Substitutions in a nanobody designed against a CHAT domain-containing protein

The target is a CHAT domain-containing protein from a Chloroflexota bacterium.

Target sequence: MTGRFDDTLIIISGCQSLNTLDLAQAFVERGASAVVGWDDWVDLTHNDKATLYLLFALSVERLTIKEAVEETMAQIGPDPTYKSVLTYYPPERGNETLWTISP

Starting nanobody, numbered sequentially along the chain: QVQLVESGGGLVQAGGSLRLSCAASGRTISDYVMAWFRQAPGKEREFVAAVVSGGFSLYADSVKGRFTISRDNAKNTVFLQMNSLKPEDTAVYYCAAIPMIFDFSSGSGPFYWGQGTQVTVSS

Structure prediction before any mutation:
């Protein structure tokens, strides 16, 4: 089994010129278990809101990655400029929560 | 790694105010979401407030309208202004720095935590 991950969730934040999918794949190749990010360009202000709603969903509501992304998108919607949506990668990690990892 | 030290806790009568401070060192807070959590005896640590570098903030419903989180990136410091305090606000308050990369293998979750400051609100 290659790619044994260290149970790392990466949240991509900020307005970037880089392709978000390429960045997500690079993180997973370096051992990340999952990545949450935008499928296209995003405004900084919109990403800031998404980051807080996502952290609240994951940490306070104890939702899965999939549920937290869906709740975040329900609260703030796609980016108003680029129409990008928040998503996660890889798809098979969607049912994981922060609580699957002991302190 | 970032180190966080809280201060400003203490004993206050209901209806009073306190201002907590969180001084960061080792890294600039500009790259982190900064937050406050609290833990009352026998309860799990709960979210209080968070603020991103750009100033957008989010609050737990129980403190909304009474507490204000702020950050001063130049001073590498985060604040929690707590007004209209109630006995149920009694807890140890923890400052947290939340990186954009969460490493859950560390055993403490993805957050960098301070050691906490006690807030006690008497009737």
């Amino acid at each position: 089994m290659t790619g044994r991950f260290d149970d790392t969730l990466i949240i991509i934040s900020g307005c970037q010129s880089l392709n978000t999918l390429d960045l997500a794949q690079a993180f997973v190749e370096r051992g990340a278990s999952a990545v949450v990010g935008w499928d296209d360009w995003v405004d900084l202000t919109h990403n800031d809101k998404a980051t807080l709603y996502l952290l609240f969903a994951l940490s306070v509501e104890r939702l899965t990655i999939k549920e937290a992304v869906e709740e975040t998108m329900a609260q703030i919607g796609p980016d108003p400029t680029y129409k990008s949506v928040l998503t996660y990668y890889p798809p098979e990690r969607g049912n994981e929560t922060l609580w699957t990892i002991s302190p | 790694q970032v180190q966080l030290v809280e201060s400003g806790g203490g004993l206050v009568q209901a209806g009073g105010s306190l201002r907590l401070s969180c001084a960061a060192s080792g890294r600039t807070i500009s790259d982190y979401v900064m937050a406050w959590f609290r833990q009352a005896p026998g309860k799990e640590r709960e979210f209080v407030a968070a603020v991103v570098s750009g100033g957008f903030s989010l609050y737990a419903d129980s403190v909304k309208g009474r507490f204000t989180i702020s950050r001063d990136n130049a001073k590498n410091t985060v604040f929690l202004q707590m007004n209209s305090l109630k006995p149920e606000d009694t807890a140890v308050y923890y400052c947290a720095a939340i990186p954009m990369i969460f490493d859950f293998s560390s055993g403490s979750g993805p957050f960098y935590w301070g050691q906490g400051t006690q807030v006690t609100v008497s009737s």

All structures and outcomes described here are computed predictions, not experimental measurements.

Round 1 introduces V52→S into the binder's CDR2, and predicted binding improves greatly. Valine rests against target D48 and L52. Serine keeps the L52 contact and hydrogen-bonds to D48, as does the backbone of binder G54. A small polar residue probably lets the loop settle around the carboxylate. This design becomes the reference, the best so far and the basis for further substitutions.

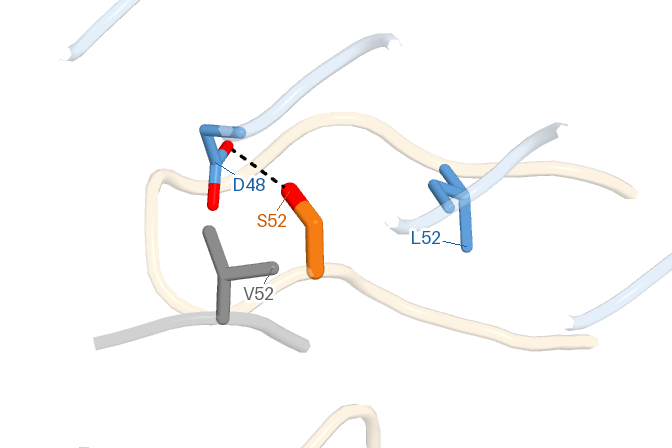
V52→S, with the old side chain in gray, the new one in orange and target D48 and L52 in blue. These views use one predicted model apiece and draw its polar contacts as dashes; the text follows the consensus of the predictions, so the two can differ.

For V33→T/F102→Y, in round 2, the prediction is weaker binding. In CDR1, threonine gives up valine's contact with target L55 and only grazes L52. In CDR3, tyrosine lies against target L9 instead of L55 and L98. Lost hydrophobic cover on L55 may be responsible, but the effects cannot be separated, and the pair is dropped.

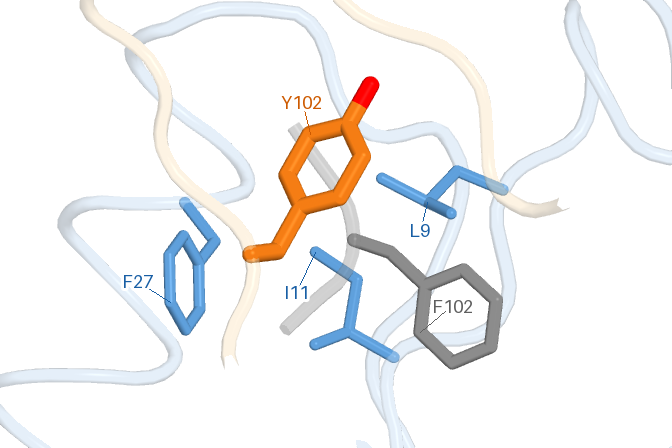
F102→Y near target L9, I11 and F27, with the old binder superimposed on the new pose.

Round 3 tests L58→Y in CDR2, which likely weakens binding. Tyrosine meets the same target residues as leucine, L52, Y53 and F56, so the contacts do not explain the decline. Leucine stays.

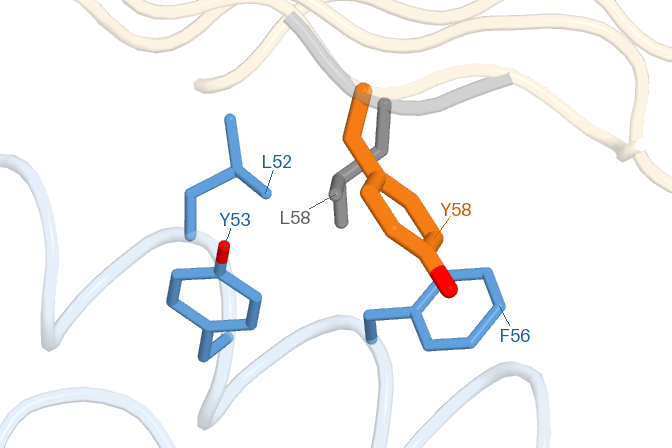
L58→Y beside target L52, Y53 and F56.

The binder bearing I98→Q in CDR3, in round 4, is predicted to bind better than the reference. Glutamine preserves the packing on target L55 and adds a hydrogen bond to S59, which binder P110 now also touches. Its methylene groups and amide tip seem to suit a spot where nonpolar and polar surfaces meet. The substitution is carried forward.

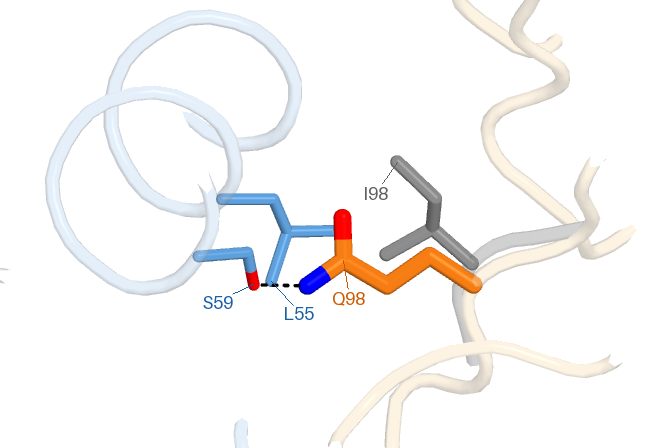
I98→Q beside target L55 and S59.

When round 5 introduces M100→L into CDR3, binding is expected to improve. Methionine contacts target I11, T51 and L55 and forms a backbone hydrogen bond with I11, whereas leucine here retains only L55. The contacts offer no clear reason for the gain, although a less flexible hydrophobic side chain may cost less to hold in place. Leucine joins the reference.

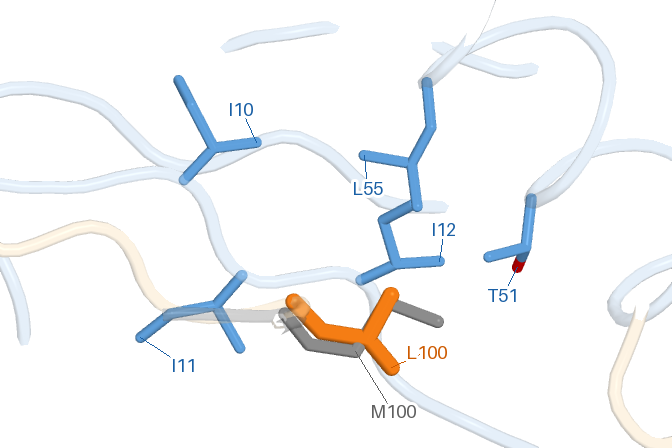
M100→L among target I11, T51 and L55.

For L58→W, in round 6, the prediction is much weaker binding. Tryptophan keeps target L52 but leaves Y53 and F56 for D48 and K49. Binder S52 and S53 lose their hydrogen bonds to D48, and framework F47 loses target V60, though framework F37 gains target F56. The bulky ring appears to disturb the seating of CDR2, and it is not kept.

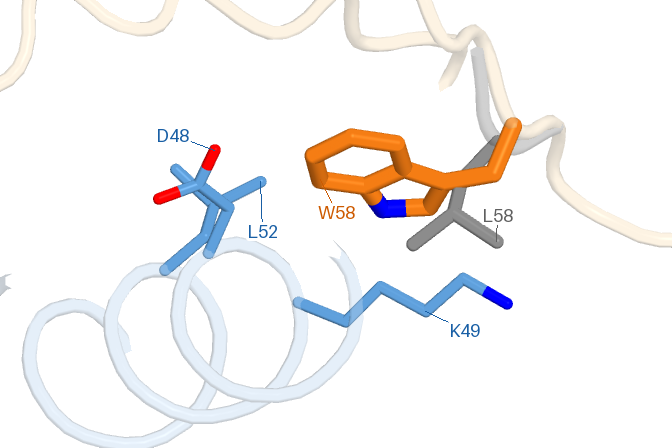
L58→W near target D48, K49 and L52, with the old binder superimposed on the new pose.

Round 7 tests L100→W, and weaker binding is the predicted result. Tryptophan makes the backbone hydrogen bond with target I11 and touches S13 and T51, but abandons L55. The indole may be too large to sit where leucine does. The reference is unchanged.

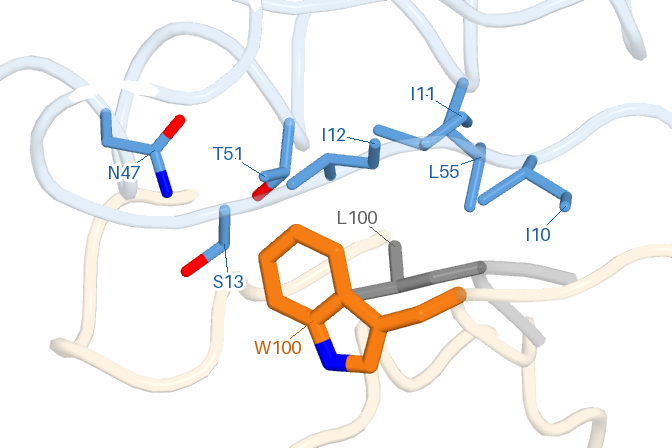
L100→W among target I11, S13, T51 and L55.

With S53→D in CDR2, the round 8 binder is predicted to bind about as well as the reference. The hydrogen bond to target D48 comes from the backbone and survives the change. Aspartate places a negative charge near that of D48, yet no clear penalty follows. Serine is retained.

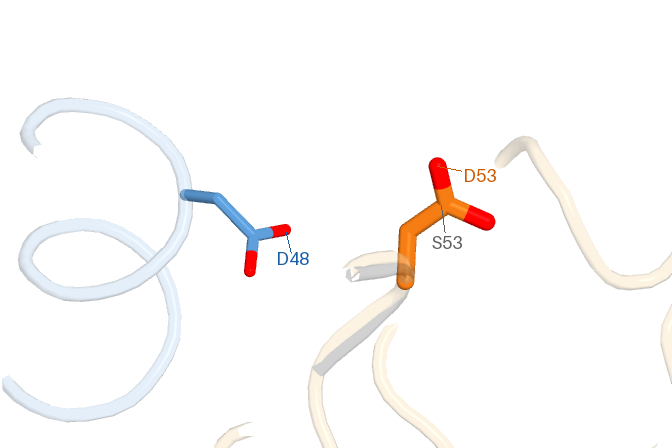
S53→D beside target D48.

When S52→T is introduced in round 9, predicted binding falls sharply. Threonine still hydrogen-bonds to target D48 and touches L52, but it also presses against D48, and the backbones of binder S53 and G54 lose their bonds to that residue. Binder V33 loses target L52, while binder F56 gains L52 and Y53. Threonine is β-branched like the original valine, which suggests that branching here crowds the loop. Serine stays.

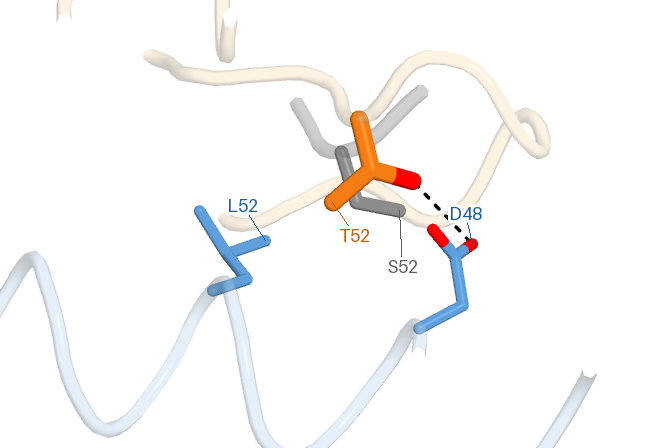
S52→T beside target D48 and L52.

For A50→G/I101→L, in round 10, the prediction is much weaker binding. In CDR2, residue 50 only skims target L52 either way. In CDR3, leucine packs against target T8 and I10, where isoleucine lightly brushes L9 and I10. Binder V33 loses target L52, and binder S53 gains a hydrogen bond to D48. Glycine may loosen the support for neighboring side chains, but neither substitution is isolated, and both are discarded.

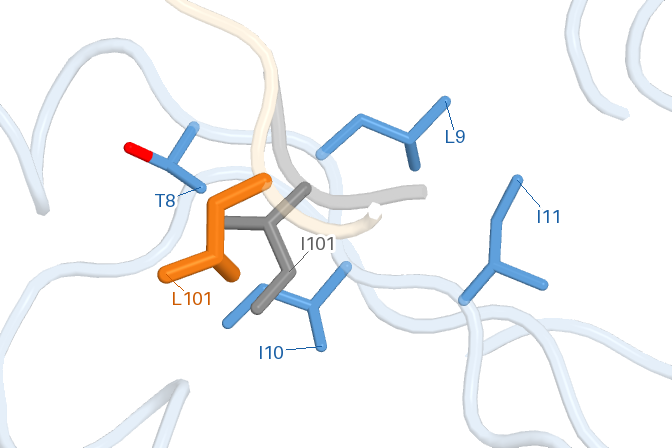
I101→L along target T8, L9, I10 and I11.

Round 11 tests L100→A, which is expected to weaken binding greatly. Alanine forms the backbone hydrogen bond with target I11 but no longer reaches L55, and binder V33 loses target L52. An added hydrogen bond from binder S53 to D48 does not compensate. A methyl group probably leaves this hydrophobic site underfilled, and leucine remains.

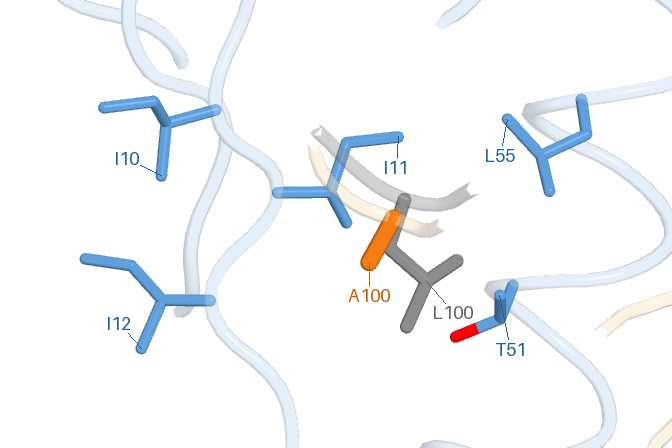
L100→A among target I11, T51 and L55.

The binder bearing S53→R, in round 12, roughly matches the reference in predicted binding. Arginine keeps the backbone bond to target D48 and adds a hydrogen bond to S13. Binder L100 gains target T51 as binder V33 loses L52. Tolerance of either charge suggests that position 53 contributes mainly through its backbone. Arginine is not adopted.

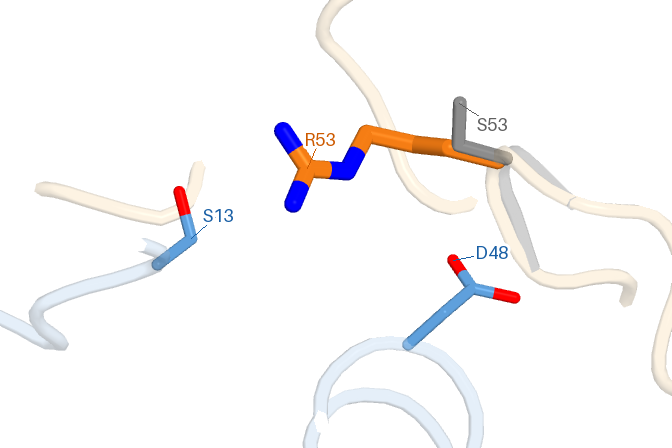
S53→R near target S13 and D48.

With I101→V introduced in round 13, predicted binding stays about the same. Valine sits against target T8 and I10, replacing isoleucine's marginal contacts with L9 and I10. The firmer contact brings no evident benefit, and the reference keeps isoleucine.

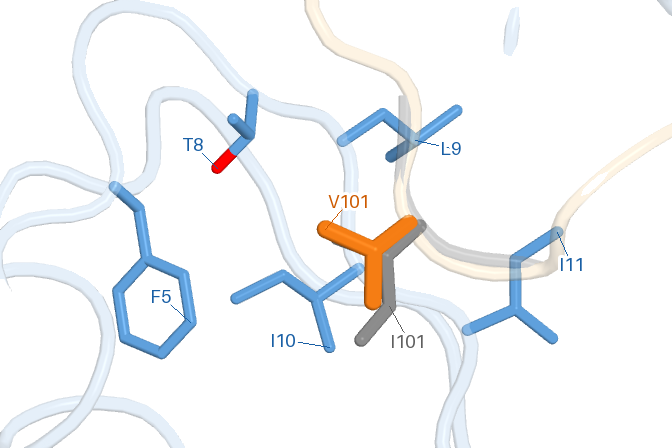
I101→V along target T8, L9 and I10.

For L100→P, in round 14, the prediction is weaker binding. Proline makes no consistent contact with the target, and binder F102 also loses target L55. Binder F56 shifts from target T45 and D48 to L52 and Y53, while binder S53 gains a hydrogen bond to D48. Proline restricts the backbone and lacks an amide hydrogen, so it may distort CDR3 beside the target strand. It is not kept.

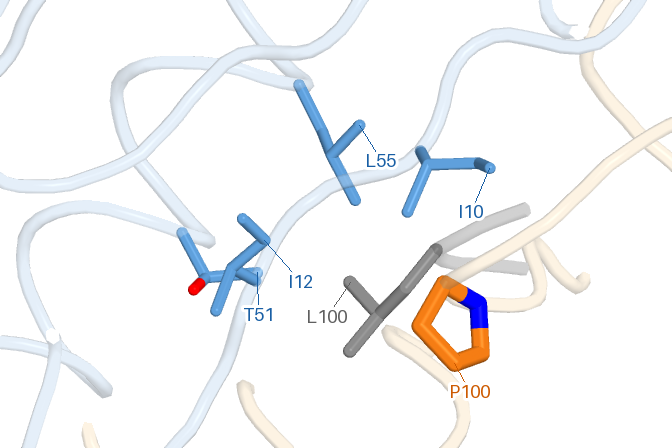
L100→P near target I10, I12, T51 and L55.

Round 15 tests F102→Y/F104→K in CDR3, and better binding is the predicted result. Tyrosine keeps target L98, releases L55 and forms a backbone hydrogen bond with L9. Lysine preserves the packing and backbone bond at target D7, trades T8 and L98 for W99 and I101, and hydrogen-bonds to the backbones of both new partners. Its long chain and terminal amine plausibly suit the carbonyls of this target loop, although the gain cannot be assigned to either substitution alone. Both enter the reference.

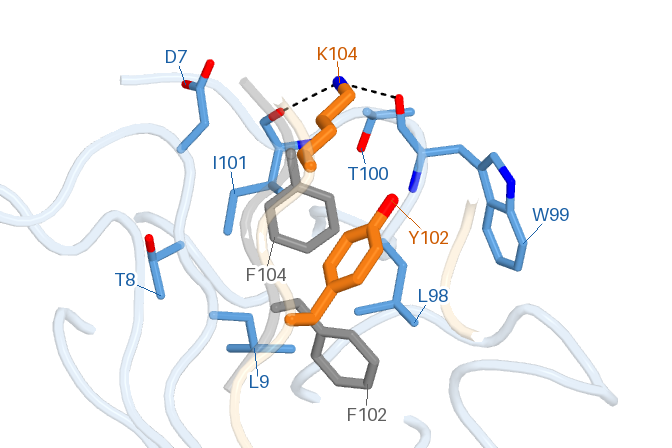
F102→Y/F104→K among target D7, L9, L98, W99 and I101.

The binder bearing F111→T in CDR3, in round 16, is predicted to bind far more weakly than the reference. Phenylalanine lies against target S59, whereas threonine finds no stable partner. Binder P110 also loses S59, binder K104 loses its packing on W99, and binder S53 exchanges its backbone bond to D48 for another hydrogen bond there. These wider losses suggest that the ring helps shape CDR3. Phenylalanine stays.

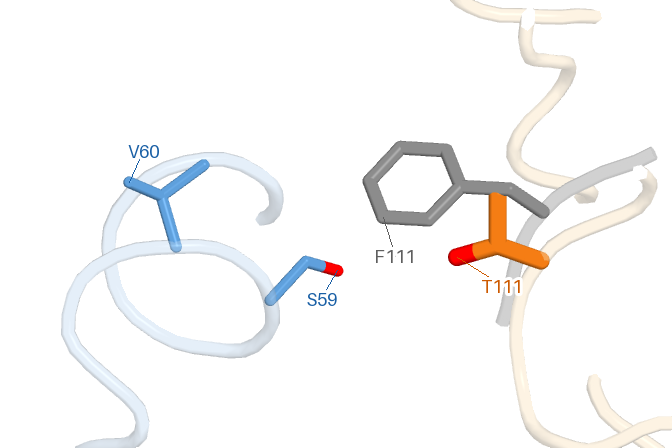
F111→T near target S59 and V60.

When round 17 introduces S52→Y, binding is expected to weaken. Tyrosine covers target D48, T51 and L52 but lacks serine's hydrogen bond to D48. Binder S53 now bonds to D48 without using its backbone, binder F56 loses D48, and binder L100 gains L55. The added packing apparently cannot replace the polar arrangement that serine allows, and serine is retained.

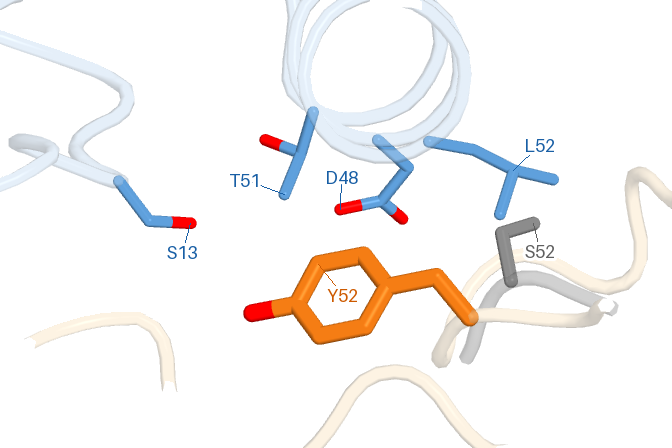
S52→Y among target D48, T51 and L52.

For F111→Q, in round 18, the prediction is much weaker binding. Glutamine still touches target S59, yet binder P110 again loses S59 and binder K104 its packing on W99. Binder L58 also loses target Y53, while binder S53 gains a hydrogen bond to D48. Reaching S59 is evidently not enough, which supports a structural role for the ring. The reference stands.

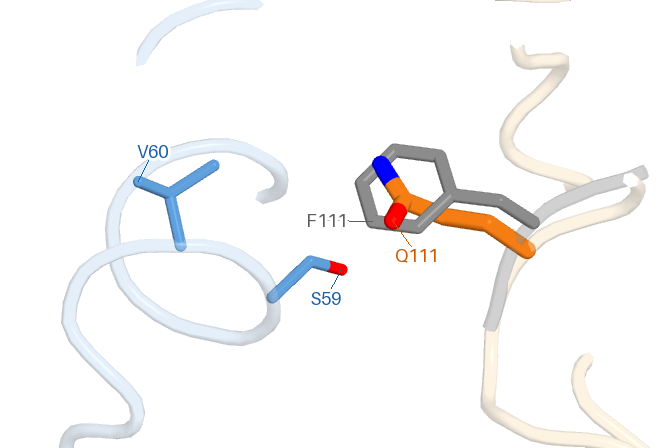
F111→Q near target S59 and V60.

Round 19 repeats I101→V on the current reference, with no appreciable change in predicted binding. Both side chains rest on target I10, so isoleucine's extra carbon seems to add little. Valine is not adopted.

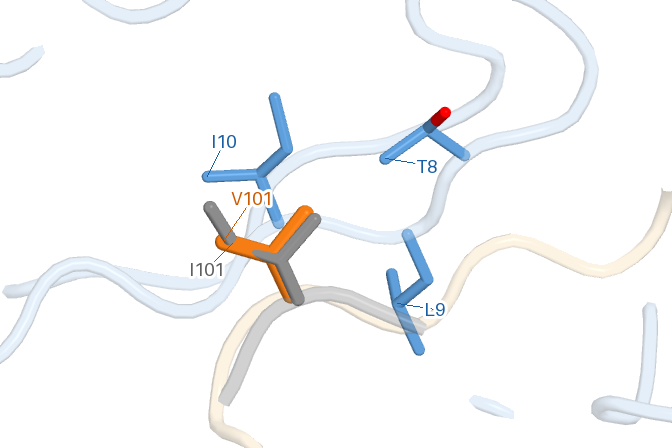
I101→V beside target T8, L9 and I10.

The best design overall is that of round 15. It carries V52→S/I98→Q/M100→L/F102→Y/F104→K and is predicted to bind far better than the starting nanobody, with a confidently modelled interface.

Final sequence: QVQLVESGGGLVQAGGSLRLSCAASGRTISDYVMAWFRQAPGKEREFVAAVSSGGFSLYADSVKGRFTISRDNAKNTVFLQMNSLKPEDTAVYYCAAQPLIYDKSSGSGPFYWGQGTQVTVSS

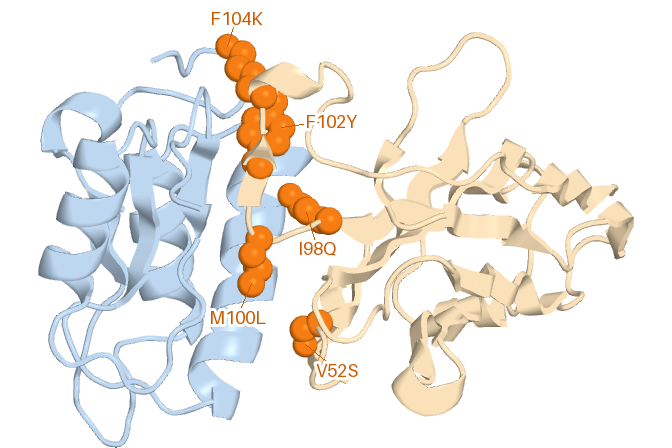
The final complex, with the target in pale blue, the binder in pale orange and the side chains that differ from the start as orange spheres.

The predictions favor a binder that combines hydrogen bonds to target D48 with hydrophobic cover of the adjoining helical surface. Binder position 52 does best with a small, unbranched serine, which bonds to D48 alongside the backbones of residues 53 and 54. Leucine is preferred at binder positions 58 and 100, working with V33, F37 and F47 to cover the target from T51 to V60. At target S59, the favored partners are glutamine at binder position 98 and phenylalanine at 111. CDR3 also pairs its backbone with target D7, L9 and I11, and Y102 and K104 are favored together, reaching target L98, W99 and I101.

Binder position 53 tolerates either charge, and position 101 accepts isoleucine or valine. The predictions disfavor β-branched residues or tyrosine at binder position 52, large aromatics at 58, alanine, proline or tryptophan at 100, and polar replacements for the ring at 111, as well as the pairs V33→T/F102→Y and A50→G/I101→L.